Designing a nanobody against a thiol-disulfide isomerase/thioredoxin

Target: MKKLFTLVFIFLIFTSAISQNKFGNPEVDPIQIQKTYEQWSVYNKKIMLSRDFIALDASSKEISKEIFLNQLANGSFIPIQLKSEANIFVYKLFAIQPKTDSSIKATINQIGFDAYKNYKMEGTAFPKFSFKDLSGNLVTNESMKGKIIVIKCWYIHCTPCIREFPQVNKLVEEYKDRKDILFISLAEDSPEQLKTFLARKPLSYVVIPDMKEYMNEALQLNSFPTHFILNKEGMIAKVLPNFESLEMALEKESKL

Starting nanobody, numbered sequentially rather than by an antibody scheme: EVQLQASGGGLVQAGGSLRLSCAASRSDNGIRIMGWYRQAPGKQRELVASISSDGRTLYPDSVKGRFAISRDNAENTVYLQMNSLKPEDTAVYYCNTIDSDGDMFWGQGTQVTVSS

All structures and binding changes described here come from computer prediction, not laboratory measurement.

Mutant 1. The binder's S52 hydrogen-bonds to target Q110, while its I98 only grazes target Y37, S103 and T107. Introducing S52H and I98H decreases predicted affinity. No reliable pose emerges, so contacts cannot explain the loss, and neither histidine can be singled out.

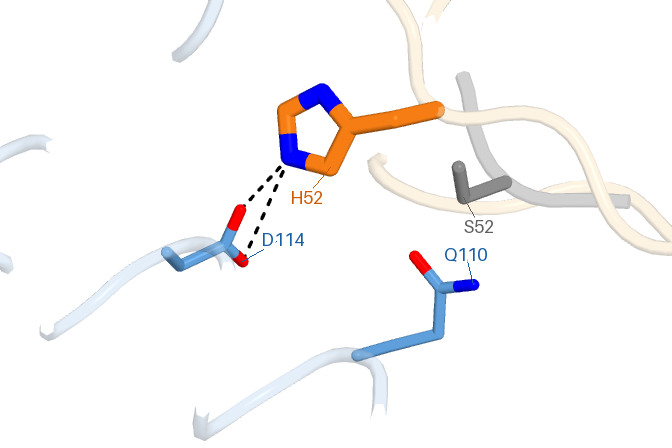
S52H near target Q110 and D114, with the old side chain gray, the new one orange and target residues blue. These views use one predicted model apiece and draw its polar contacts as dashes; a bond that most other predictions lack is treated as absent in the text.

Mutant 2. G30Y replaces a CDR1 glycine that has no lasting contact with the target. Predicted affinity improves, making this the best design so far. The tyrosine lies against target N222 and S223 and hydrogen-bonds to the N222 backbone, probably helping by reaching loop surface that glycine leaves unused.

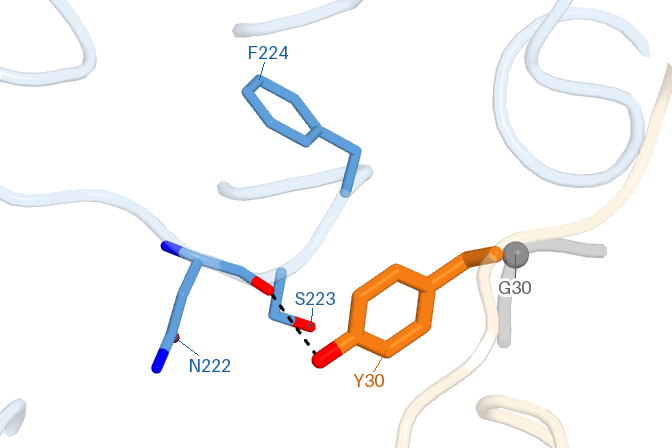
G30Y beside target N222, S223 and F224.

Mutant 3. I33F alters a CDR1 residue resting on target A106 and T107. D54N neutralizes a CDR2 aspartate that touches target F113 and sits near the like-charged D114. Under these substitutions, the modelled interface becomes much weaker. The binder cannot be placed with confidence, leaving the cause open.

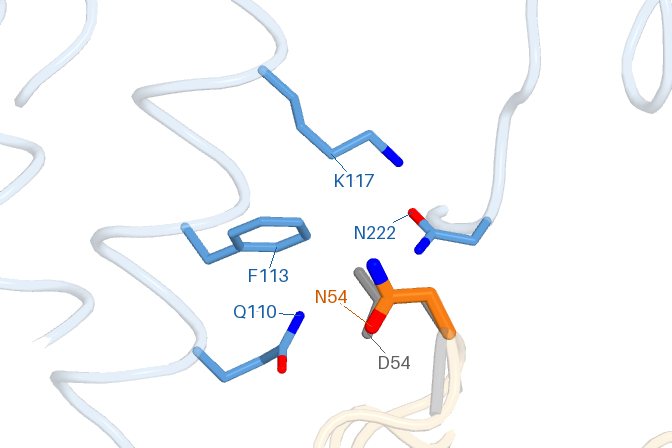
D54N, overlaid on the earlier design's pose, with target Q110, F113, K117 and N222.

Mutant 4. I33Y changes only the isoleucine against target A106 and T107. Introducing it sharply decreases predicted affinity, again without a dependable pose. An aromatic ring may be too bulky against this helix, which could also account for mutant 3.

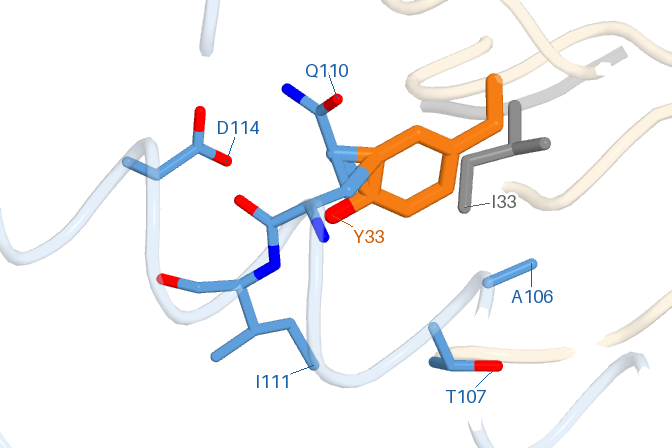
I33Y among target A106, T107, Q110, I111 and D114.

Mutant 5. R32Y, D54N and R56I come together. Binder R32 touches target Q110 and forms a salt bridge with D114. Binder D54 and R56 both meet target F113, and R56 hydrogen-bonds to N74 and the A73 backbone. Predicted affinity is severely compromised, and the pose is uncertain. Losing the arginines' polar contacts is a plausible but unisolated cause.

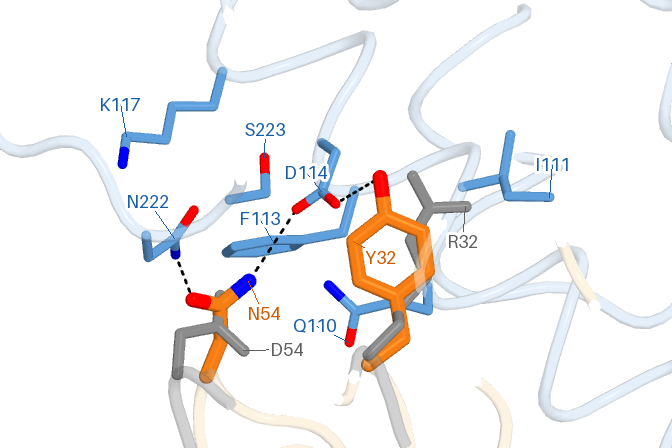
R32Y and D54N with target Q110, F113, D114 and S223.

Mutant 6. R56I removes the same arginine, this time with D103G, which removes a CDR3 salt bridge to target K45. The modelled interface becomes neither clearly stronger nor weaker. I56 still touches target F113, G103 makes no steady contact, and binder D101 gains a backbone hydrogen bond to target K45. The old contacts may be dispensable in this design, or the effects may offset each other.

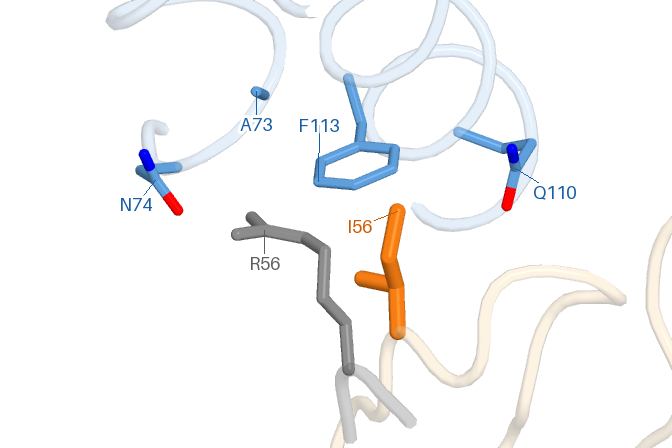
R56I near target A73, N74, Q110 and F113.

Mutant 7. S52T and D54N alter the CDR2 residues facing target Q110 and F113, while G102L replaces a CDR3 glycine whose backbone hydrogen-bonds to target Y37 and S41. Introducing them greatly increases predicted affinity, and all are carried forward. L102 keeps the bond to Y37 and nestles against target S41, K45 and I111. T52 touches Q110 without a hydrogen bond, and N54 shifts to target N222. Filling space between helices and removing repulsion from D114 could both contribute.

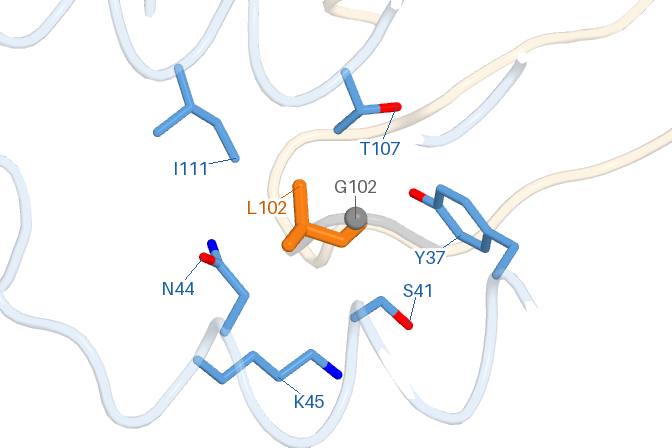
G102L among target Y37, S41, K45 and I111.

Mutant 8. D28P replaces a CDR1 residue with a backbone hydrogen bond to target T159, and L58F enlarges a CDR2 leucine lying on target A106 and N109. Predicted affinity is badly compromised. P28 merely brushes T159 and P160, F58 keeps only N109, and framework hydrogen bonds to target K99 and S102 disappear. Proline's rigid backbone or the larger ring may displace the binder.

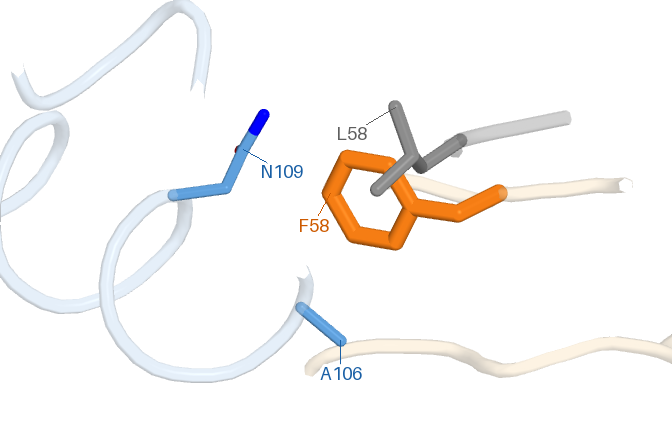
L58F beside target A106 and N109.

Mutant 9. T52S restores the serine facing target Q110, and N54L replaces the asparagine touching target N222. Under this pair, the modelled interface becomes stronger, giving a new best design so far. S52 still touches Q110, while L54 reaches both Q220 and N222. Binder D28, N29 and R56 gain contacts with target T159, P160 and N109, respectively. Leucine may cover the loop better, although the serine could share the credit.

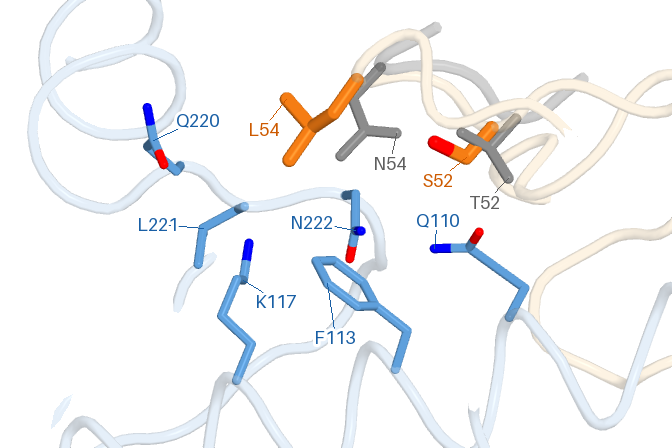
N54L and T52S with target Q110, F113, Q220 and N222.

Mutant 10. R56I now appears alone, replacing an arginine that lies on target F113 and hydrogen-bonds to N109 and the A73 backbone. Introducing it greatly decreases predicted affinity. Isoleucine only skims N109, and binder Y30 loses its contacts with target Y155 and F224. Arginine's reach and hydrogen bonding seem important here. Mutant 6 tolerated the same substitution alongside D103G and before R56 engaged N109, so its cost appears to depend on context.

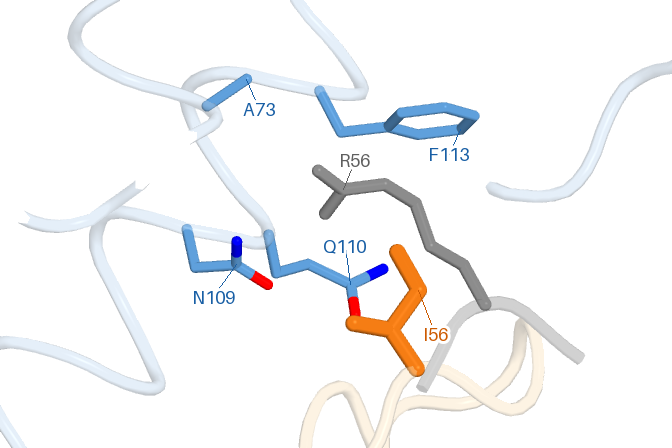
R56I with target A73, N109, Q110 and F113.

Mutant 11. Y30L, S53N and D101P are combined. Binder Y30 spans target Y155, N222, S223 and F224, binder S53 hardly meets N222, and binder D101 forms a salt bridge with target R163. Predicted affinity is compromised. N53 gains a hydrogen bond to the N222 backbone, but L30 retains only S223 and P101 loses the salt bridge. Proline may also constrain CDR3 unfavorably, though the effects cannot be separated.

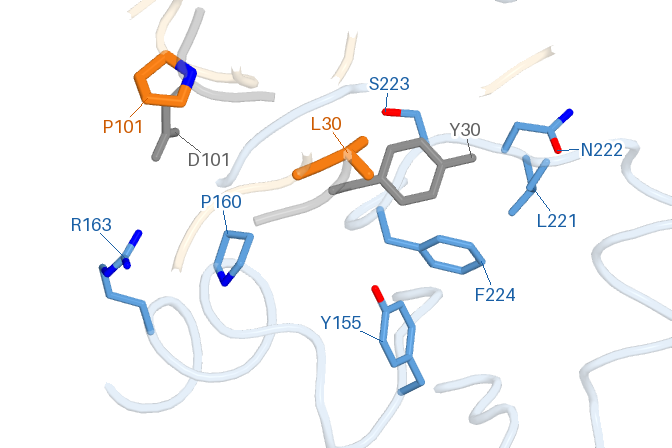
Y30L and D101P with target Y155, R163, S223 and F224.

Mutant 12. L54N replaces the leucine against target Q220 and N222, and R56K replaces the arginine contacting target A73, N109 and F113. The modelled interface becomes weaker. N54 moves to F113, and K56 keeps only the hydrogen bond to the A73 backbone. Positive charge alone may not replace arginine's broad hydrogen-bonding group, but losing the leucine could also explain the result.

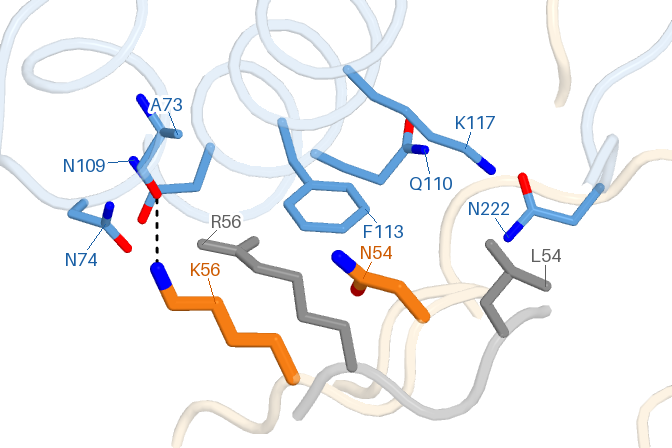
R56K and L54N with target A73, N109, F113 and N222.

Mutant 13. S53T adds a methyl group to a CDR2 serine that scarcely reaches target N222. Introducing it leaves predicted affinity essentially unchanged. Threonine's contact is just as faint, suggesting a peripheral position.

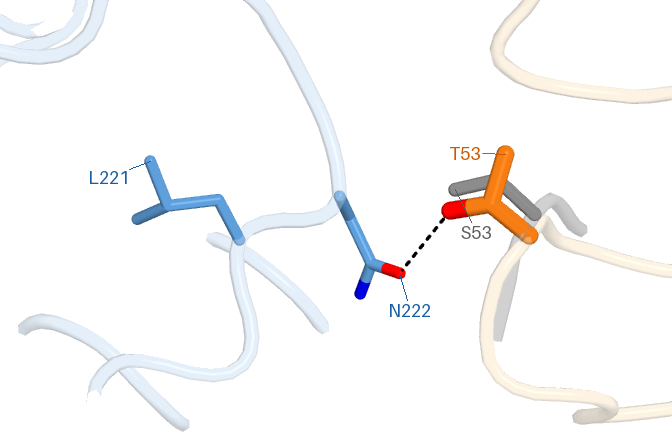
S53T near target L221 and N222.

Mutant 14. R26P replaces a CDR1 arginine hydrogen-bonded to target H157, and S52R lengthens the residue touching target Q110. Predicted affinity is compromised. R52 reaches target F113 and forms a salt bridge with D114, but P26 makes no stable contact, and binder D28 and N29 lose their hold on target T159 and P160. The disturbance to CDR1 may outweigh the new salt bridge.

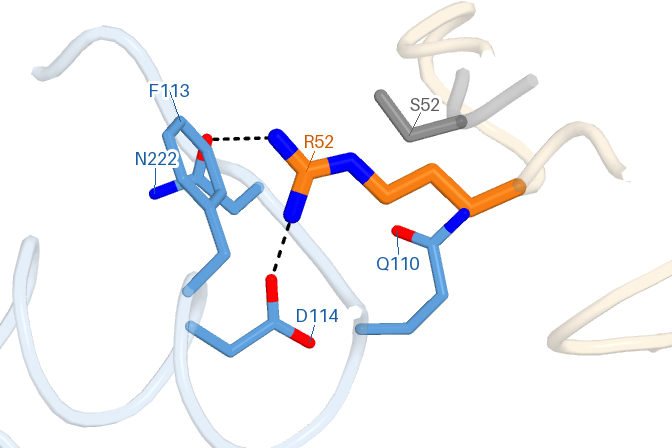
S52R with target Q110, F113, D114 and N222.

Mutant 15. Y30F removes the hydroxyl from the ring spanning target Y155 and N222 to F224. S53A trims the serine near N222, and D101S removes the charge paired with target R163. The modelled interface stays about as strong. F30 touches only S223, A53 remains marginal, and S101 keeps a backbone hydrogen bond to target K45 but no salt bridge. Similar contacts vanished in mutant 11, so their loss alone does not explain that decline.

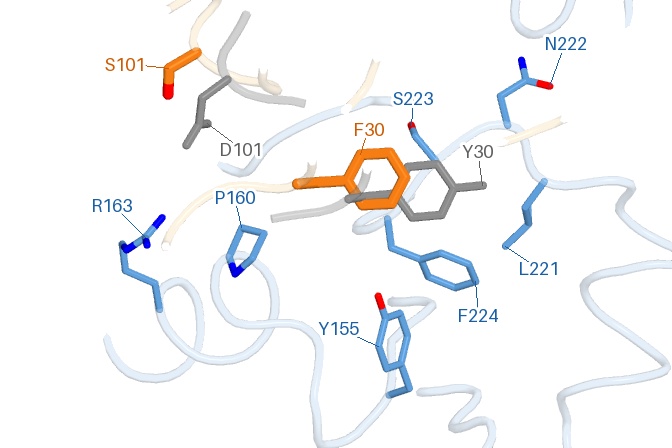
Y30F and D101S with target Y155, R163, S223 and F224.

Mutant 16. Y30R replaces the same ring, D101E lengthens the partner of target R163, and L102T shrinks the leucine against target S41, K45 and I111. Introducing them leaves predicted affinity about the same. R30 touches target Y155 and F224 and forms a salt bridge with E188, while E101 keeps R163 and reaches P160. T102 retains only the backbone bond to target Y37, so gains and losses may cancel.

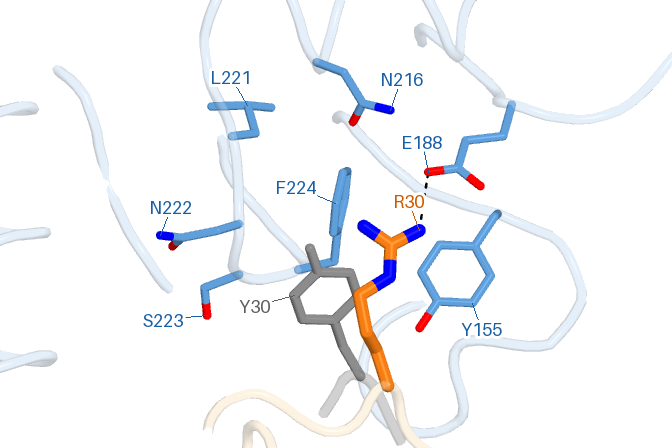
Y30R with target Y155, E188 and F224.

The overall best is mutant 9, which differs from the start by G30Y, D54L and G102L. Its modelled interface is confident, and its predicted binding is far better.

Final sequence: EVQLQASGGGLVQAGGSLRLSCAASRSDNYIRIMGWYRQAPGKQRELVASISSLGRTLYPDSVKGRFAISRDNAENTVYLQMNSLKPEDTAVYYCNTIDSDLDMFWGQGTQVTVSS

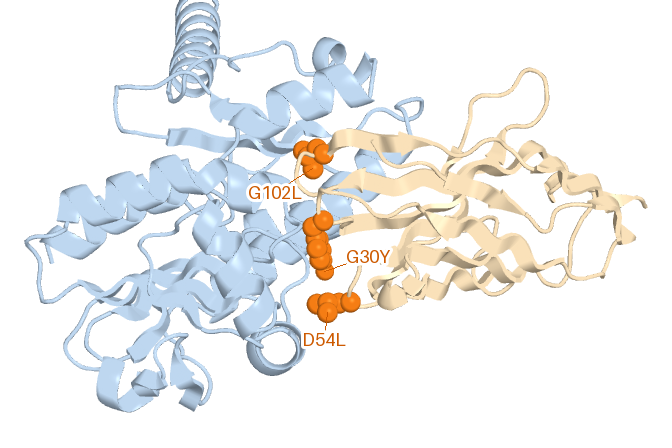
The final complex, with the target pale blue, the binder pale orange and side chains that differ from the start as orange spheres.

The predictions favor a large side chain at binder position 30, against target Y155 and N222 to F224. Tyrosine has the clearest support, with phenylalanine and arginine tolerated in combinations. They also favor leucine at 54 against target Q220 and N222, and leucine at 102 against target S41, K45 and I111, although neither was tested alone.

Along the target helix from A106 to D114, the favored binder keeps I33 and R56, with R56 anchoring to target A73, N109 and F113. It also retains a small residue at 52 and the salt bridge from binder R32 to target D114, on less direct evidence. Binder position 53 appears permissive, and the salt bridge at 101 seems optional. The predictions argue against aromatic rings at 33 and shortening R56 in this design. More tentatively, they disfavor bulky replacements at 52 or 58 and prolines at 26, 28 or 101, all of which appeared only alongside other substitutions.